# Fitting a minibinder to an AP2 domain-containing protein

A tyrosine on one of the target's strands offers a binder both an aromatic ring and a polar backbone. It belongs to an AP2 domain-containing protein from *Mammaliicoccus sciuri*, paired here with an 82-residue helical minibinder.

Target sequence: MKEITLQDGEIIKIDAEDYSKVSPYNWYKCYHRNNRRIRTTIDGKAINLQTFLMKGSTQIIKNNDFRKSNLKIADHNAFRRPSGNSISRYKGVSLDRRANKWVAAINVSGKRHHLGRFTNEDDAGRAYNDAVINLKDGEGFINTIGEDNRAYREHYEITNKKRRRAQEVMA

Starting binder: QKSKREMREFLREAEEFAKELEGLDLGPEAKQYFQNLKGMIKDFRELLAESDDDGEEVNPDYMEMTREEIRLAIIVLRRLLQ

Computed backbone of the complex, before any changes:
């Protein structure tokens, strides 16, 4: 067992084998809804400590112990990339063909949350990212804005006309 | 309320400090703290925006604890830049 010291002197427990990859970063506290998160920034992106140590994980008990014995794999579907057959290049984003608007939504604890309707696909992708951070404590897939996030995205020509047409009407 | 005004003023001051560092050639340690500072400022801005929503009140302790986290990061950055 090894310890990491936060900015204010608070102690975080980690496995000794993880120390060399964790200790080069400054880890800070942030607070969101009823949850505290331990985060750092890597390549301009915030990452939670449990995610850094074990992709797809959450703490079994929400405390200062980040040893693997206190981590479990969360919802696998929450961390999956959007399907290669999706109309949108972003997770959580669909096209309302009647309104020609991009719709963002997220499932949290079995309930669907509508996040808004957008003329710009990127704005819908950002809304999904914010919801993962705000409603799921960052425990989910985060879209890279400006890129196609779909899995196995070699061929999407079948849906390409519909997406381009919607974007042209909204622009 | 007066405490929200103080929080908005703090946010603006922190953003101005971050703006002064933008574009500087920072060493690797200072760069790491600066990247974290920008994330903390974003977190603070989001908490403050939530407190403007009359539907839900932000826990005032979270605002103060986030402000303190930012202050600590700024202290370290000032020392690293001397």
């Amino acid at each position: 067992m090894k310890e990491i010291t936060l900015q204010d002197g608070e102690i975080i427990k980690i496995d000794a084998e993880d120390y060399s990859k964790v200790s080069p970063y400054n880890w800070y506290k942030c607070y969101h809804r009823n949850n505290r998160r331990i985060r750092t920034t890597i390549d301009g992106k915030a990452i939670n400590l449990q995610t850094f140590l074990m992709k797809g994980s959450t703490q079994i008990i929400k405390n200062n112990d980040f040893r693997k014995s206190n981590l479990k794999i969360a919802d696998h579907n929450a961390f999956r990339r959007p399907s290669g057959n999706s109309i949108s290049r972003y997770k959580g984003v669909s096209l309302d063909r009647r309104a020609n608007k991009w719709v963002a939504a997220i499932n949290v604890s079995g309930k669907r949350h509508h996040l808004g309707r957008f003329t710009n696909e990127d704005d819908a992708g950002r809304a999904y990212n914010d919801a993962v951070i705000n409603l799921k404590d960052g425990e989910g897939f985060i879209n890279t804005i400006g890129e196609d996030n779909r899995a196995y995205r070699e061929h999407y020509e079948i849906t390409n006309k519909k997406r381009r047409r919607a974007q042209e009407v909204m622009a | 309320q007066k405490s929200k005004r103080e929080m908005r003023e703090f946010l603006r001051e922190a953003e101005e400090f971050a703006k002064e560092l933008e574009g500087l050639d920072l060493g690797p340690e200072a760069k790491q703290y600066f990247q974290n500072l920008k994330g903390m400022i974003k977190d603070f801005r989001e908490l403050l925006a939530e407190s403007d929503d009359d539907g839900e009140e932000v826990n005032p302790d979270y605002m103060e604890m986030t402000r303190e986290e930012i202050r600590l990061a700024i202290i370290v950055l000032r020392r690293l830049l001397q």

That tyrosine is Y31. Binder helix 2 lies against target N26, Y28 and T41, while helix 3 meets Y31, K29 and Q7. Every structure and outcome here is computed by modelling and comparing complexes, and none is measured. Each candidate modifies the reference, the best design so far.

## 1. Y33W/E50R/E69D

Suppose Y33W/E50R/E69D were present. Would predicted binding be poorer? Yes, far poorer.

In the reference, binder E69 hydrogen-bonds to target Q7 and the K29 backbone. A shorter aspartate might not reach, but this candidate cannot be placed reliably, leaving the cause open.

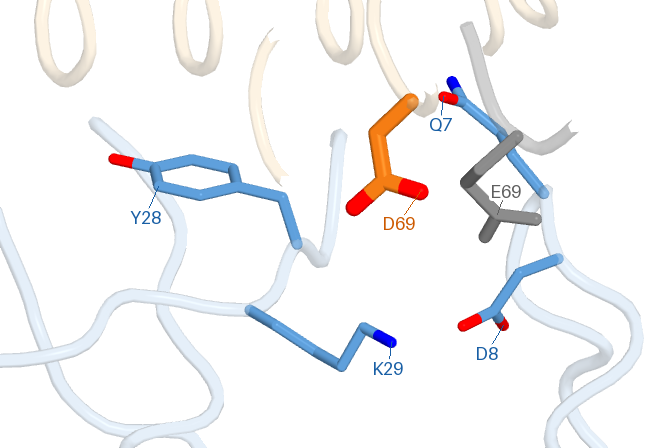
E69D beside target Q7, D8, Y28 and K29, with the old side chain gray, the new orange and target residues blue. Here and below, any dashes link polar atoms that lie close in one sampled model; the discussion ignores those that don't recur across predictions.

## 2. Q32S/E56D/T66V

Is Q32S/E56D/T66V expected to enhance or reduce affinity? To reduce it greatly.

Binder Q32 hydrogen-bonds to target N26, T40 and T41, and binder E56 forms a salt bridge with target R33. Shortening both may break these links, though no dependable complex emerges to show it.

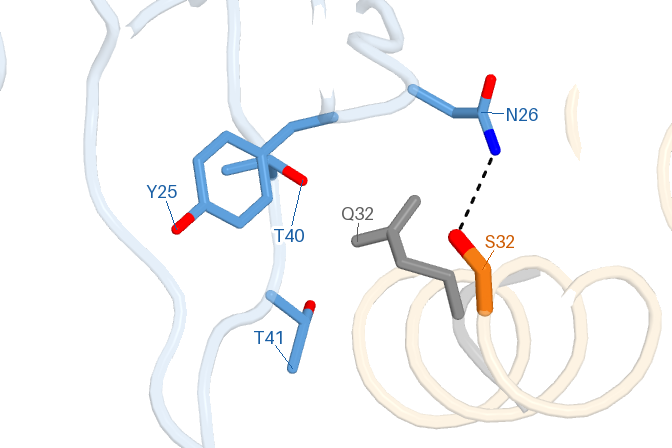
Q32S with target Y25, N26, T40 and T41.

## 3. Q32I/Y33D/D43Q

How does Q32I/Y33D/D43Q stack up against the reference on predicted binding? Behind it.

The binder docks differently: I32 meets target I142, and Q43 bonds to the backbone of target H76. Isoleucine cannot reproduce glutamine's side-chain hydrogen bonds, which may contribute to the move.

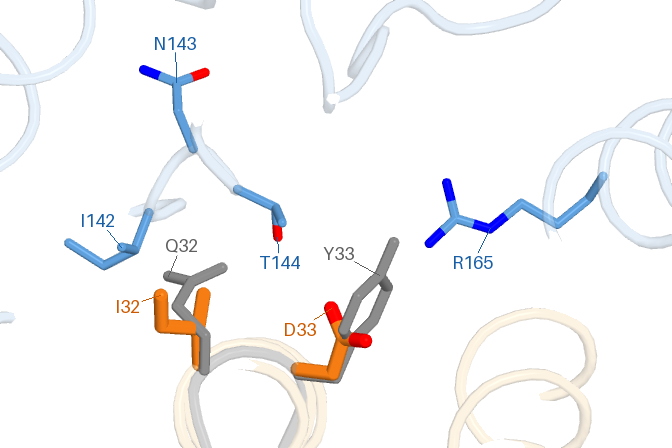
Q32I/Y33D with target I142, N143, T144 and R165, the old binder overlaid on the new pose.

## 4. K42P

What's the likely effect of K42P? A predicted loss in binding.

Neither residue touches the target consistently, yet binder N36 loses a hydrogen bond to target T41. Proline lacks the backbone NH a helix needs, so it probably distorts helix 2.

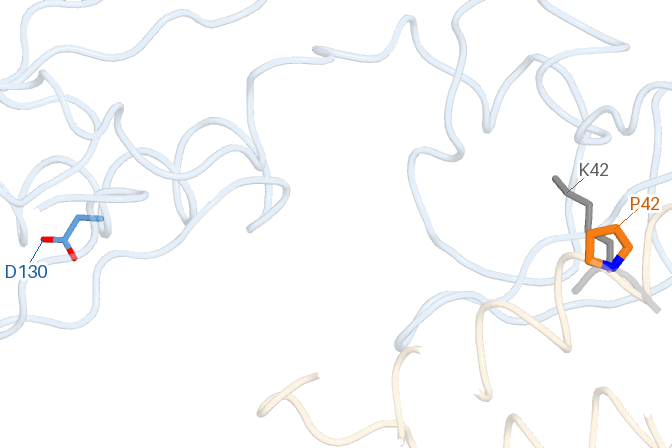
K42P with target D130.

## 5. M40I/L47P/M65T

Suppose the binder carried M40I/L47P/M65T. Would its modelled binding suffer? Yes, severely.

Binder M40 and M65 rest against target Y28 and Y31, respectively. Shorter, branched replacements may cover those rings poorly, and proline may disrupt helix 2. Without a trustworthy placement, both ideas remain conjecture.

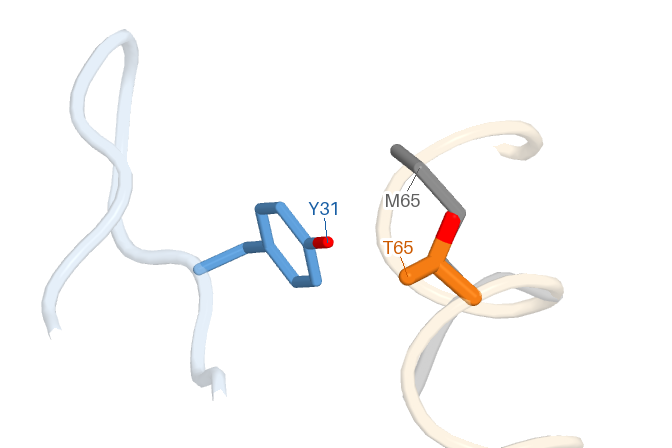
M65T beside target Y31, the variant overlaid on the earlier pose.

## 6. T66N

Should we expect T66N to raise or lower affinity? The prediction is a rise.

Threonine only grazes target Y31, whereas asparagine nestles against it and hydrogen-bonds to its backbone, a natural partner for an amide. Elsewhere, binder L47 and E50 engage target H32, while some bonds to target T41 disappear. T66N joins the reference.

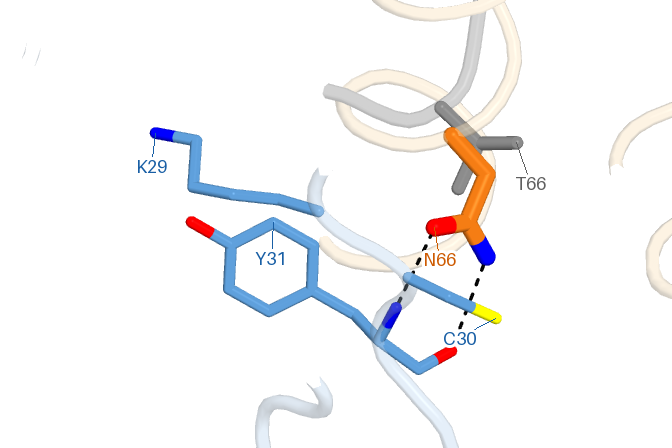
T66N with target K29, C30 and Y31.

## 7. E57F

How does E57F compare with the reference on computed binding? Roughly level.

This binder loop position makes no lasting contact either way. Neighbouring E56 loses its salt bridge to target R33, suggesting that pairing is dispensable. The reference keeps E57.

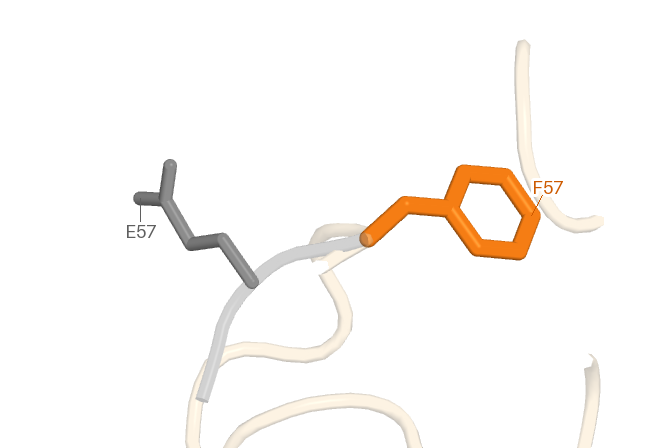
E57F, with no target residue near enough to draw.

## 8. D43S/E50L

What is D43S/E50L likely to do? It is predicted to weaken binding.

Binder D43 forms a salt bridge with target R39, while binder E50 pairs with target R33 and hydrogen-bonds to H32. Serine and leucine merely brush the target. Losing acids beside this basic patch may be the cost, though their shares cannot be separated.

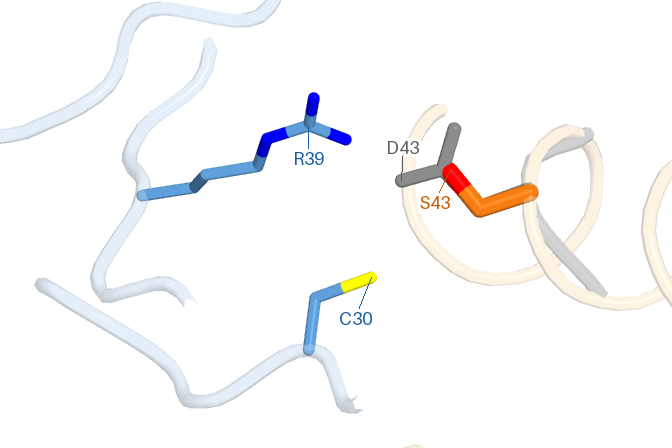
D43S with target C30 and R39, the old binder overlaid on the new pose.

## 9. E69D

Suppose E69D came alone. Would predicted binding be weaker? Yes, much weaker.

The hydrogen bonds to target Q7 and K29 vanish, along with packing against Y28 and K29, while the negative charge stays near target D8. One methylene shorter, aspartate apparently keeps the repulsion without reaching glutamate's partners.

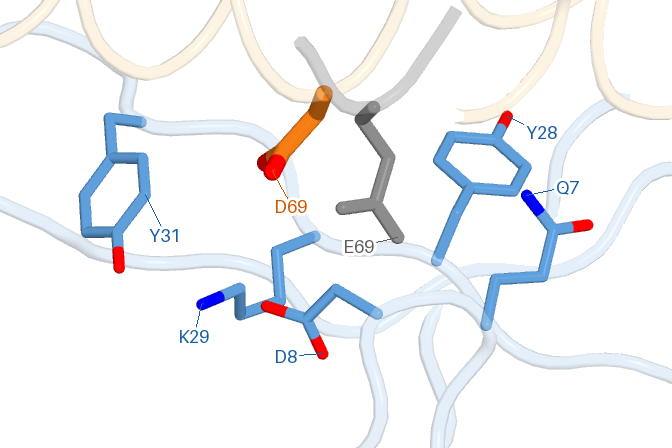
E69D with target Q7, D8, Y28, K29 and Y31.

## 10. Y33R/V76I

Is Y33R/V76I expected to be affinity-enhancing or affinity-reducing? Enhancing, by prediction.

Binder R33 preserves tyrosine's hydrogen bonding and packing with target N26. The larger I76 reaches target Q7, and binder Q32 regains its bond to the target T41 backbone. Either substitution could be responsible, and both enter the reference.

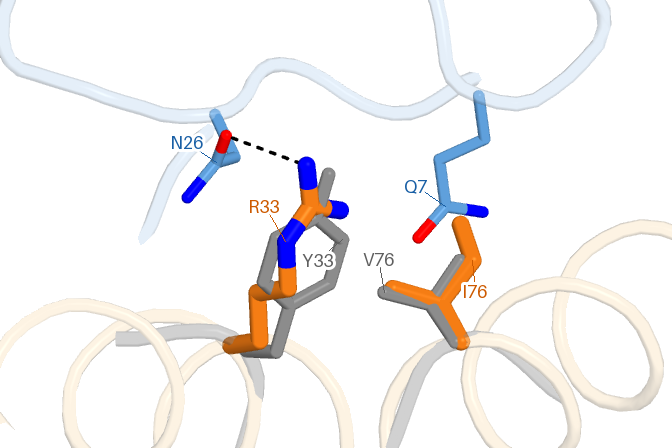
Y33R/V76I with target Q7 and N26, the old binder overlaid on the new pose.

## 11. R33E/E69W

Where does R33E/E69W stand against the reference on modelled binding? Behind it.

The binder shifts, with its E33 hydrogen-bonding to target Q7 and N26. Tryptophan covers target Q7, D8, Y28 and K29 but loses E69's hydrogen bonds. Bulk seems a poor replacement for them, although the charge reversal at binder position 33 may also matter.

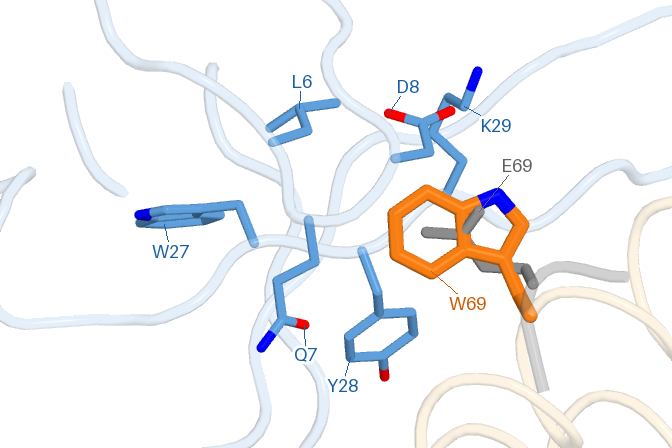
E69W with target Q7, D8, Y28 and K29.

## 12. L72F/A73V

What's the likely result of L72F/A73V? A large predicted loss in binding.

Binder L72 lies against target Q7 and D8, but phenylalanine retains only Q7, which position 73 still just skims. Binder E69 and I76 also lose contacts. The added bulk plausibly keeps helix 3 from seating closely.

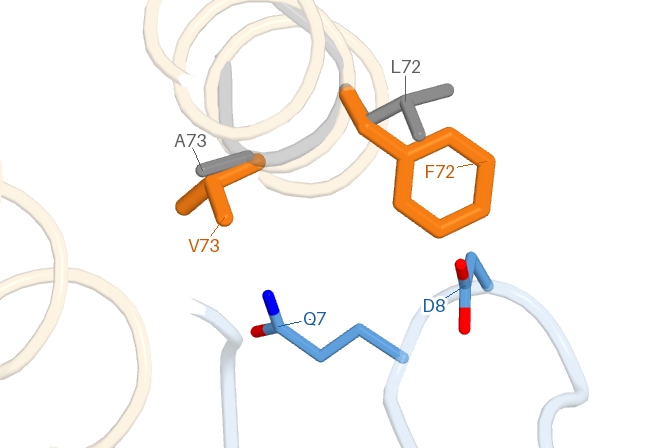
L72F/A73V with target Q7 and D8, the old binder overlaid on the new pose.

## 13. D43G/Y62E/A73G

Suppose D43G/Y62E/A73G were introduced. Would we predict a poorer binder? No, a better one.

Binder Y62 only leans on target Y31, R33 and N34. In a shifted pose, E62 hydrogen-bonds to the backbone of target R33 and N34, plausibly because a carboxylate suits a loop's NH groups. Binder G43 gives up its contacts, including the salt bridge to target R39, and binder G73 scarcely meets target Q7. No substitution is tested alone, and all three carry forward.

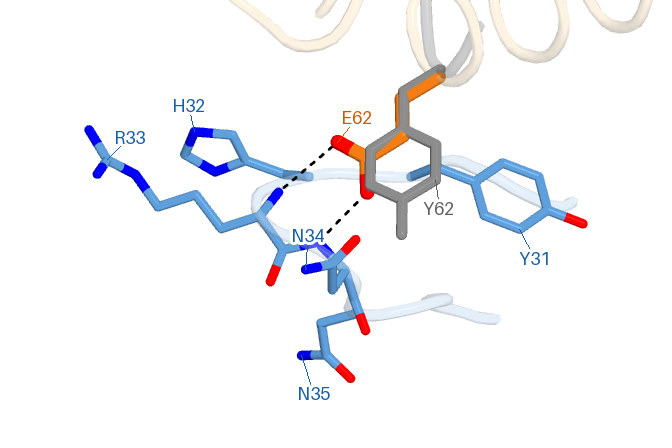
Y62E with target Y31 through N35, the old binder overlaid on the new pose.

## 14. E57F

Is E57F expected to enhance or reduce affinity in this reference? Neither.

Binder position 57 again has no stable partner. Binder Q35 loses its bond to the target G44 backbone at no evident cost. The substitution is not retained.

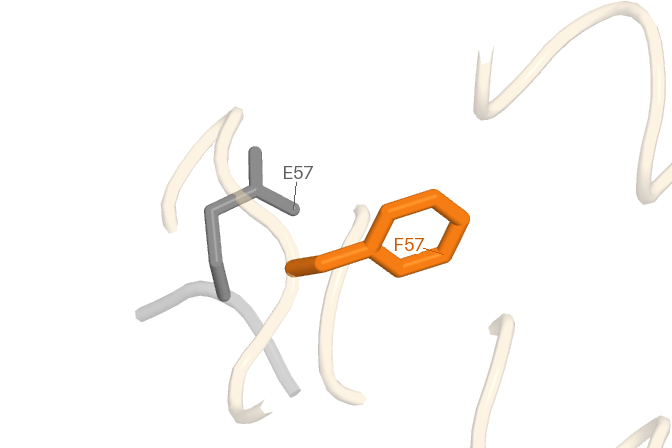
E57F, with no target residue within drawing range.

## 15. D54N

How does D54N measure up to the reference on predicted binding? About even.

Neither the acid nor the amide holds a target contact from this binder loop, so the charge probably matters little. D54 stays.

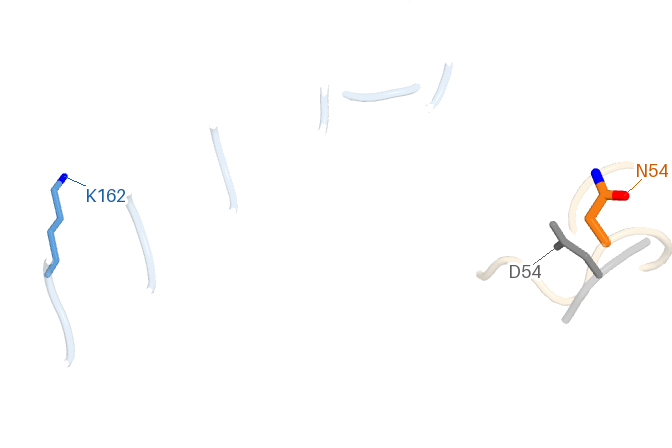
D54N with target K162.

## What the target wants

The best design carries Y33R/D43G/Y62E/T66N/A73G/V76I and is predicted to bind far better than the start, with a confidently modelled interface.

Final binder: QKSKREMREFLREAEEFAKELEGLDLGPEAKQRFQNLKGMIKGFRELLAESDDDGEEVNPDEMEMNREEIRLGIIILRRLLQ

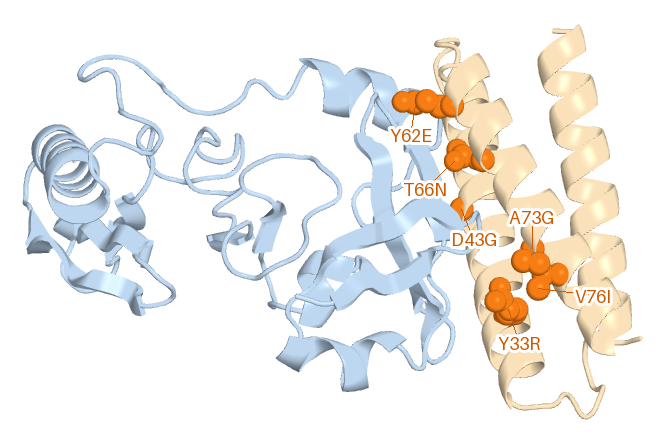
The final complex, with the target pale blue, the binder pale orange and side chains that differ from the start as orange spheres.

The predictions favor polar side chains that reach the target's backbone. On binder helix 3, single substitutions support glutamate at 69, facing target Q7 and K29, and asparagine at 66, facing target Y31. Glutamate at 62, beside target R33 and N34, is supported only in combination. Binder M65 adds nonpolar packing against target Y31, as L72 and I76 do against target Q7.

On helix 2, the favored design keeps the amides Q32 and N36 for target N26, T40 and T41. Binder R33 also meets target N26, binder M40 covers target Y28, and binder L47 and E50 engage target H32.

The predictions disfavor proline in helix 2 and a shorter acid at 69. Less certainly, they disfavor tryptophan at 69, replacing Q32 or E50, and enlarging positions 72 and 73 together. Binder loop positions 54 and 57 tolerate the substitutions tried, but offer no predicted gain.